Substitutions in a minibinder against a Bacteroidales DUF551 domain-containing protein

The target, a DUF551 domain-containing protein from Bacteroidales: MKQTVEEAAKQGAEGYNIVGQNIYKSGFIVGANWRINSVWHKTKDEVPQAHGEYENEHYPQIPCLVYGKLSTGTGYGVRYWNVTEQCWDDEECDDYECSKDAIDEWAYLDDLISTEE

The starting binder, 72 residues long: SRFKERRRKKLQKQSKMTLIYFFFYVRALFQADYEADIFGRKIDVGNLTEDDLRKMSKDEIIELILNILFDN

In silico complex, binder last:
Amino acid sequence: MKQTVEEAAKQGAEGYNIVGQNIYKSGFIVGANWRINSVWHKTKDEVPQAHGEYENEHYPQIPCLVYGKLSTGTGYGVRYWNVTEQCWDDEECDDYECSKDAIDEWAYLDDLISTEE
Amino acid sequence: SRFKERRRKKLQKQSKMTLIYFFFYVRALFQADYEADIFGRKIDVGNLTEDDLRKMSKDEIIELILNILFDN
């Protein structure tokens, strides 16, 4: 039987005092949110868009954490969505890596860690 | 590269505890288990604990994160 992340965080926190519960829940939810939160996108549904500092670049290359069939093997990596060419550029952001569909899921690097707005 | 430097600047704005949790996140995703050279120190990335990271500077933790993301 599977628990939700929030149910697991509650169960883990019940063994701590109030201060320890808040610290435990905060740390557990932050870690789990990066895996379960909607920061990850399915490439079949949408591709990255120019955002923030990239909105005004004439040749946007959007840094993402991706999962897919990479030249380094199937798995996770940092790749750059080339908005102009509509493809993924390589980990050094200087050449073509793969077509859109080689990547199953992606997340903006800017979303993987919170910054104050 | 310019992207790595842009990421360093964004990471520098985060608290040390946020950086520690982000390190564990990226280490898990990349299954990072190797020795890294961070500011001239050899560090066993796969075996770092929260207590180890609390003893490090923010800059060292940032370089660990960047090493996993960009130098892997």

The site combines an acidic patch (target E53, E57 and D110) with hydrophobic surface around target L109, L112 and I113. Binder helix 1 meets the acids with R6, R7 and K10, and sets F3 against target P63, Y80 and C93. Helix 2 lays F22 and Y25 on target W34 and L112, while its L29 and F30 cover target L65, Y76 and G77. All structures and effects here come from comparing computed predictions, and none is measured.

1. F3L with Q14F is predicted to reduce affinity relative to the starting binder, which remains the parent sequence. F3 rests on target P63, Y80 and C93, and Q14 lies against target I113 while hydrogen-bonding to the S114 backbone. The mutant cannot be placed reliably, so its contacts are unknown.

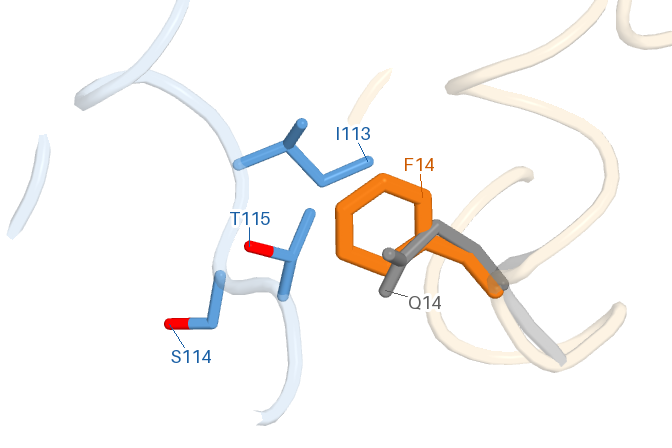
Q14F near target I113, S114 and T115, with the mutant laid onto the parent's pose (old side chain gray, new orange, target residues blue). Throughout, dashed lines are the polar contacts of just the one model drawn; the discussion ignores those that don't recur across predictions.

2. I'd call R6P with L11V a loss for predicted binding. In the parent sequence, R6 forms salt bridges with target E53 and E57, and L11 touches target I113. No dependable pose emerges, but proline removes the charge and probably disturbs helix 1.

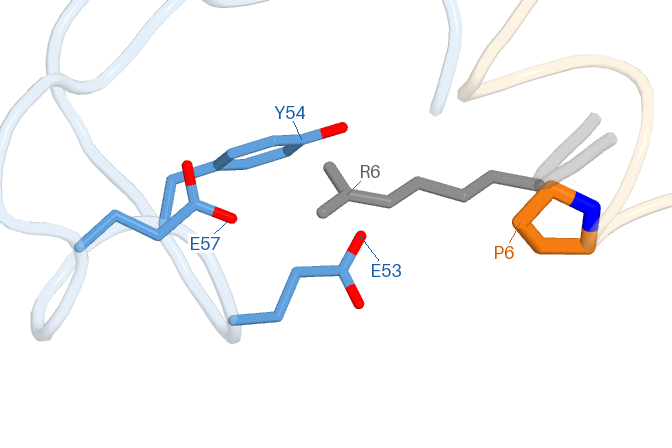
R6P beside target E53, Y54 and E57.

3. The calculations indicate that Q14S with M17T strongly favors complex formation, and this mutant becomes the parent sequence. In the loop, S14 keeps the hydrogen bond to the target S114 backbone but leaves target I113; position 17 makes no lasting contact either way. Binder S1 now engages target E91, and binder R6 reaches target Y54. The gain may be indirect, and neither substitution can be credited alone.

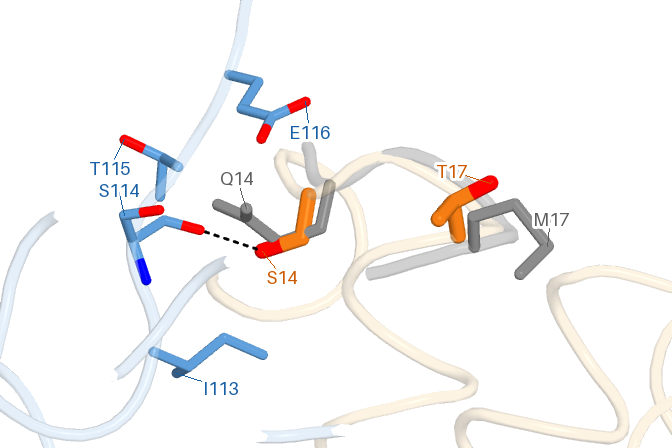
Q14S and M17T with target I113, S114, T115 and E116.

4. After S1R and Y21F, the binder is expected to hold the target far more loosely than the parent sequence does. The N-terminal arginine gives up serine's hydrogen bond to target E91 and only grazes E92. Without its hydroxyl, the ring at 21 moves from target S26 and I29 to Q11 and A32 as the binder repositions.

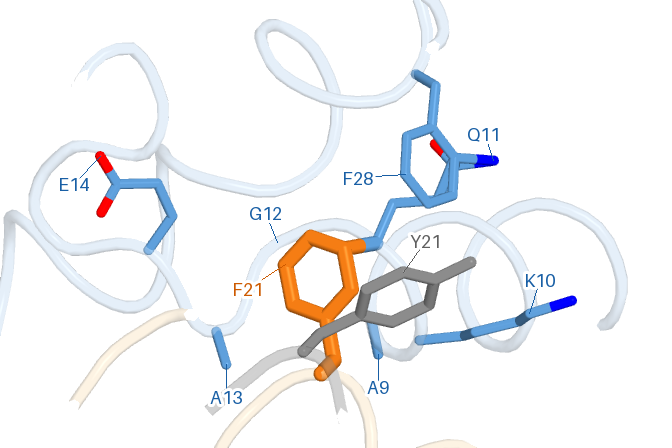
Y21F with target residues A9 through E14 and F28.

5. The model says S1T with F24W greatly weakens the interface. Threonine only brushes target E91 and E92, losing serine's hydrogen bond, while neither ring at 24 in helix 2 has a stable partner. The lost N-terminal contact is a plausible cause.

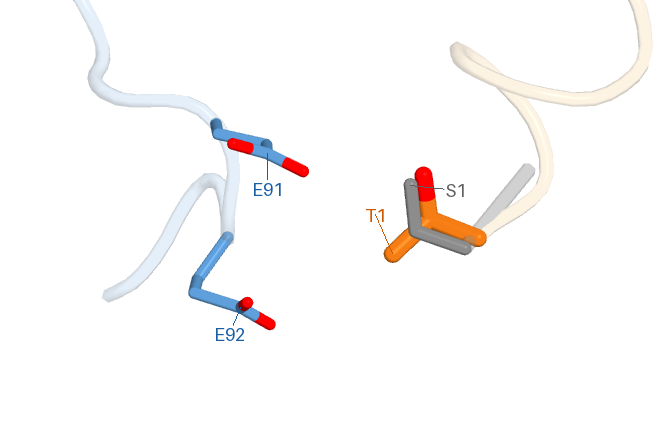
S1T beside target E91 and E92.

6. F3I with T18E is predicted to reduce affinity sharply. Isoleucine keeps target Y80 but exchanges Q61 for C93. In helix 2, E18 hydrogen-bonds to target S114, abandoning threonine's contacts with target I113 and E116, perhaps because the two glutamates repel. Binder S1 and F70 also lose target E91.

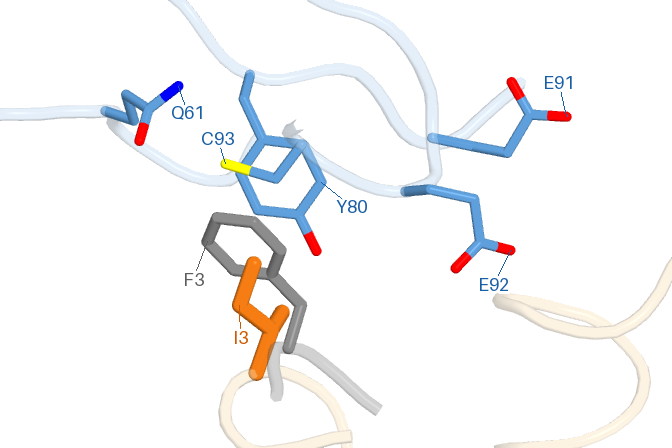
F3I among target Q61, Y80, E91, E92 and C93.

7. I'd call K10I with T18S a heavy loss for modelled binding. Isoleucine reaches target I113 but cannot replace lysine's salt bridges to target E53 and D110 or its hydrogen bond to Y54. S18 retains neither of threonine's partners, so both substitutions could contribute.

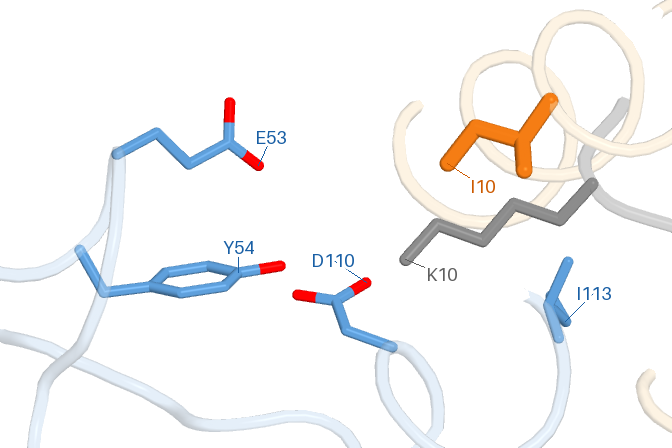
K10I with target E53, Y54, D110 and I113.

8. By calculation, F22I with F30V strongly disfavors complex formation. F22 covers target L112 and I113, and F30 covers target L65, Y76 and G77. Smaller, β-branched residues may fill these surfaces poorly and destabilize helix 2, though there is no trustworthy pose to inspect.

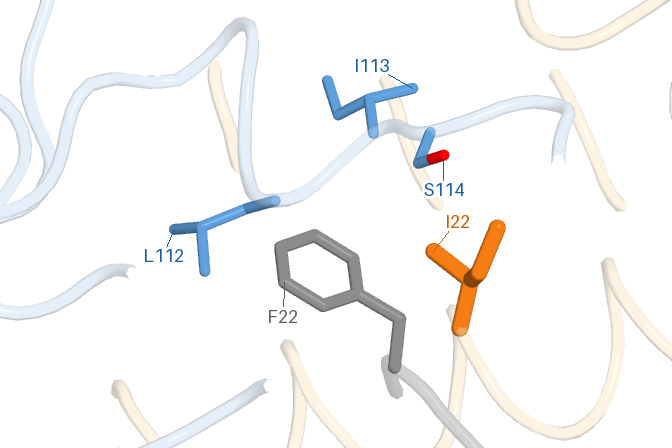
F22I near target L112, I113 and S114.

9. After R7F and F22L, the binder is predicted to grip more tightly, and both substitutions join the parent sequence. F7 gives up arginine's salt bridge to target D110 but spans target L109 and I113, a hydrophobic surface that should suit a phenyl ring. L22 keeps only target L112. In the adjusted pose, binder F3 gains target P63, and binder K10 settles against target D110.

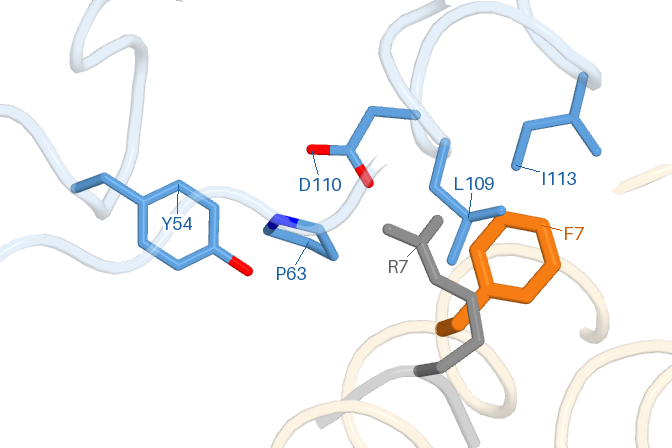
R7F among target Y54, P63, L109, D110 and I113.

10. In the model, F24Y with T49N leaves the interface about as strong, so the parent sequence stands. Neither position, in helix 2 and a loop respectively, engages the target consistently before or after. Binder L22 slips off target L112 at no evident cost.

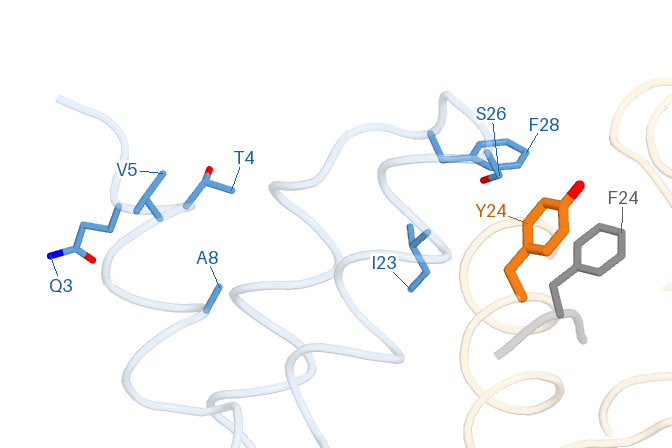
F24Y with target V5, I23, S26 and F28 among the residues shown.

11. F7Y with R54S is predicted to lower affinity. Tyrosine keeps target L109 and I113, adds P63 and hydrogen-bonds to D110, while position 54 in helix 3 stays unengaged. However, binder K10 no longer lies against target D110. The hydroxyl may compete for that acid, or be costly to bury.

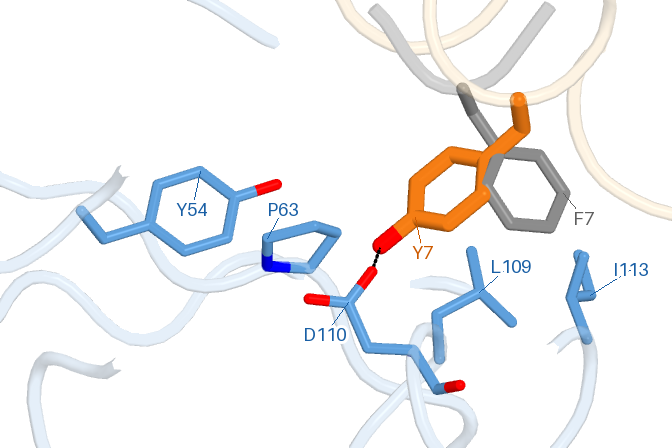
F7Y among target Y54, P63, L109, D110 and I113.

12. I'd count Y25R with G46A as a loss for predicted binding. Y25 leans on target I36 and hydrogen-bonds to N37 and W40. Arginine instead finds target W34 and a salt bridge with E116, apparently a poor exchange. Loop position 46 has no regular partner in either design.

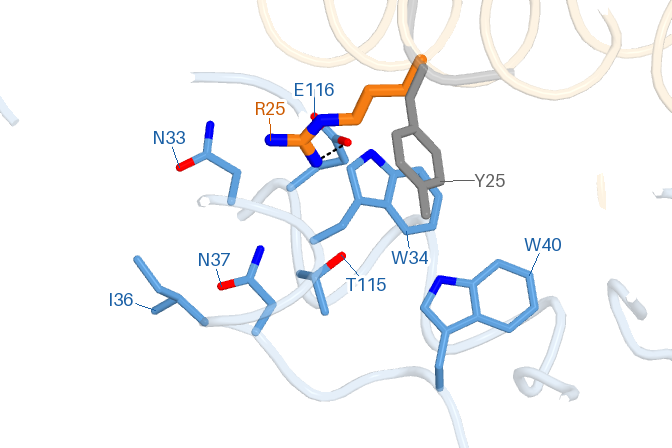
Y25R with target W34, I36, N37, W40 and E116.

13. The calculations find F24W with L29V neutral toward complex formation, and neither is kept. W24 now touches target F28, and V29 retains target Y76 while adding I23. This tolerance of tryptophan points toward S1T as the trouble in mutant 5, although the parent sequence differs.

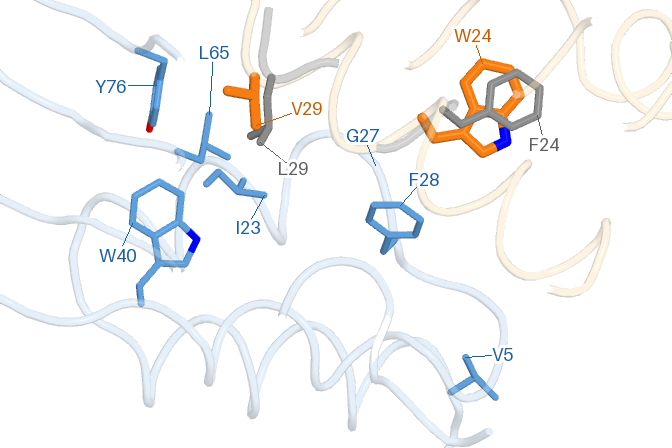
L29V and F24W near target I23, F28 and Y76.

14. With F7Y and D52T, the binder is expected to hold on more loosely. Tyrosine again hydrogen-bonds to target D110, and binder K10 again loses its packing there, while position 52 in helix 3 makes no persistent contact. Two losses with different companion substitutions implicate the hydroxyl.

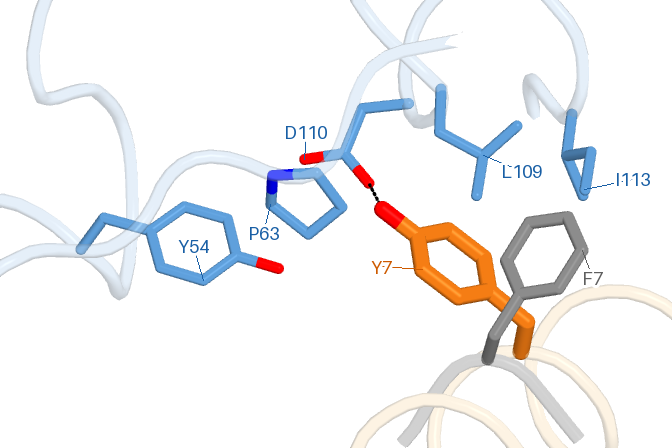
F7Y beside target Y54, P63, L109, D110 and I113.

15. The model says R6V with N47D preserves the strength of the interface; the parent sequence is unchanged. Valine loses the salt bridges to target E53 and E57 and scarcely reaches E53, and loop position 47 remains unengaged. Those bridges seem to add little net stability.

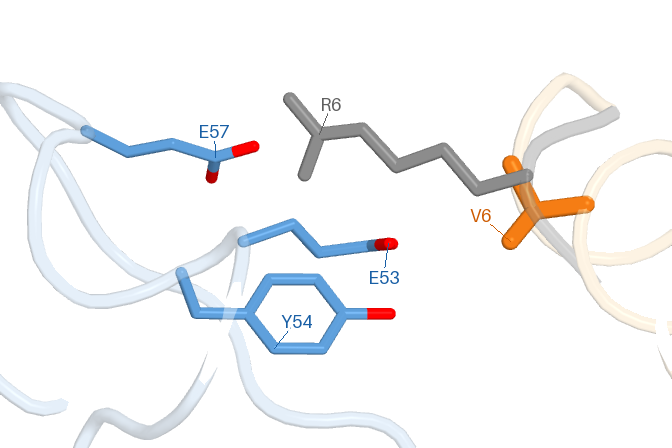
R6V beside target E53, Y54 and E57.

16. R6W with T18K is predicted to leave affinity about level, and is not carried forward. Tryptophan trades the salt bridges for a hydrogen bond to target E53 and packing against P63, L109 and D110. K18 gains target I113, S114 and a salt bridge with E116. Losses elsewhere, including binder K10's bridge to target E53, may offset these gains.

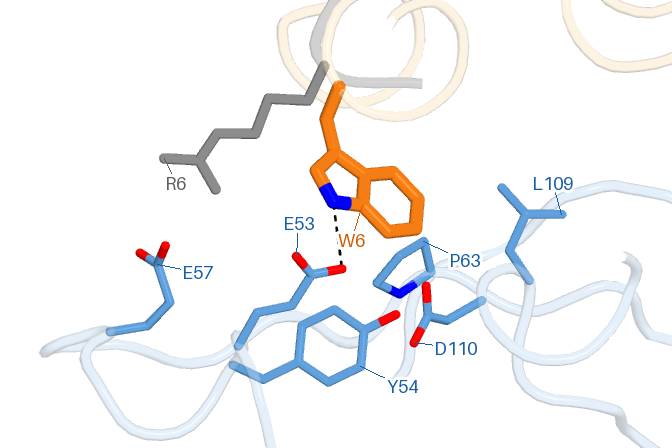
R6W among target E53, Y54, E57, P63, L109 and D110.

17. I'd call G46S with R54K neutral for computed binding, so the parent sequence stays. Neither the loop position nor the helix 3 position holds the target before or after, which fits, although binder Y25 loses its hydrogen bond to target N37.

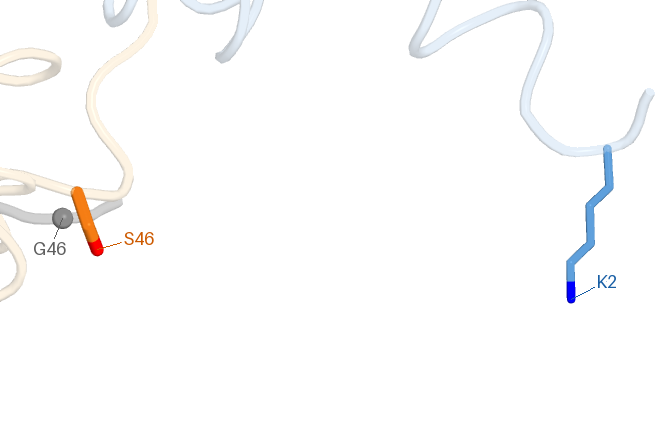
G46S with target K2.

18. The calculations suggest that S15K with R54Q makes little difference to complex formation, and neither is adopted. Loop position 15 loses its backbone hydrogen bond to target E117, binder Y21 picks up target I36, and position 54 remains free. That hydrogen bond looks dispensable.

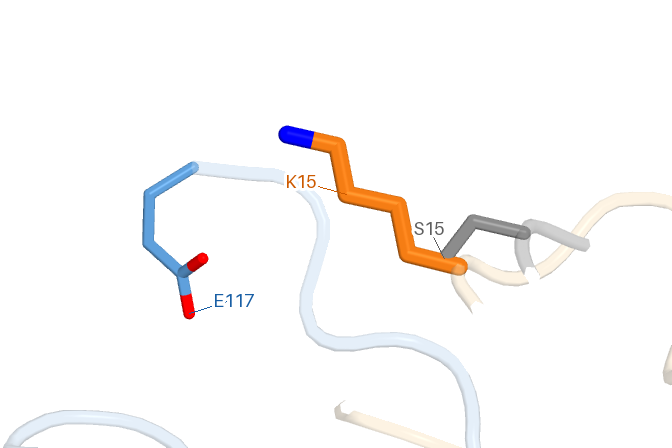
S15K near target E117.

19. After Y25R and F30V, the modelled binder holds the target far more loosely. R25 hydrogen-bonds to the backbone of target D111, L112 and S114 but sits near target R35, where repulsion is likely. V30 keeps target L65 and loses Y76 and G77. The drop exceeds that of mutant 12, suggesting that the ring at 30 matters too.

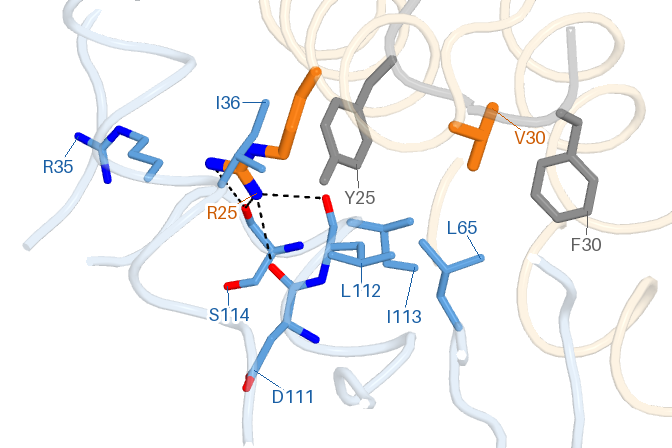
Y25R and F30V with target R35, I36, L65 and D111 through S114.

The best design is mutant 9, which carries R7F, Q14S, M17T and F22L and is predicted to bind far better than the start: SRFKERFRKKLQKSSKTTLIYLFFYVRALFQADYEADIFGRKIDVGNLTEDDLRKMSKDEIIELILNILFDN

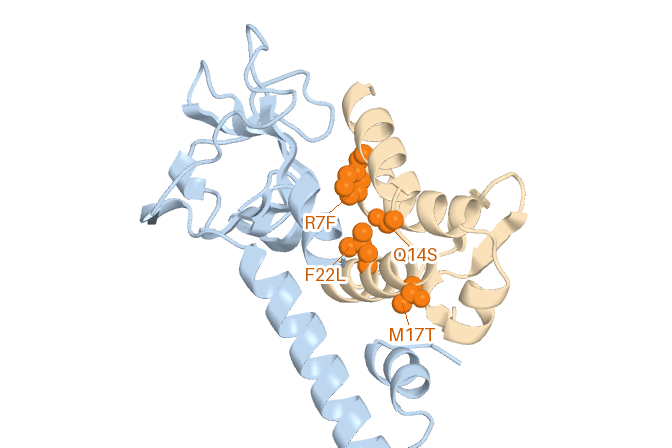
The final complex, with the target pale blue, the binder pale orange and the substituted side chains as orange spheres.

On helix 1, the predictions favor F3 against target P63 and Y80, F7 across target L109 and I113, and K10 bridging target E53 and D110. On helix 2, they favor Y25 at target I36, N37 and W40, and F30 over target L65, Y76 and G77. Serine at 14, threonine at 17 and leucine at 22 accompany the gains, though paired substitutions leave individual contributions uncertain.

The predictions argue against tyrosine at binder position 7, arginine at 25, glutamate at 18, isoleucine at 10 and smaller aliphatic residues at 3 or 30. Position 6 appears to accept valine or tryptophan but not proline. Extra hydrogen bonds do not reliably improve predicted binding: the favored design sets aromatic rings on the target's hydrophobic patches and keeps a lysine between its acids.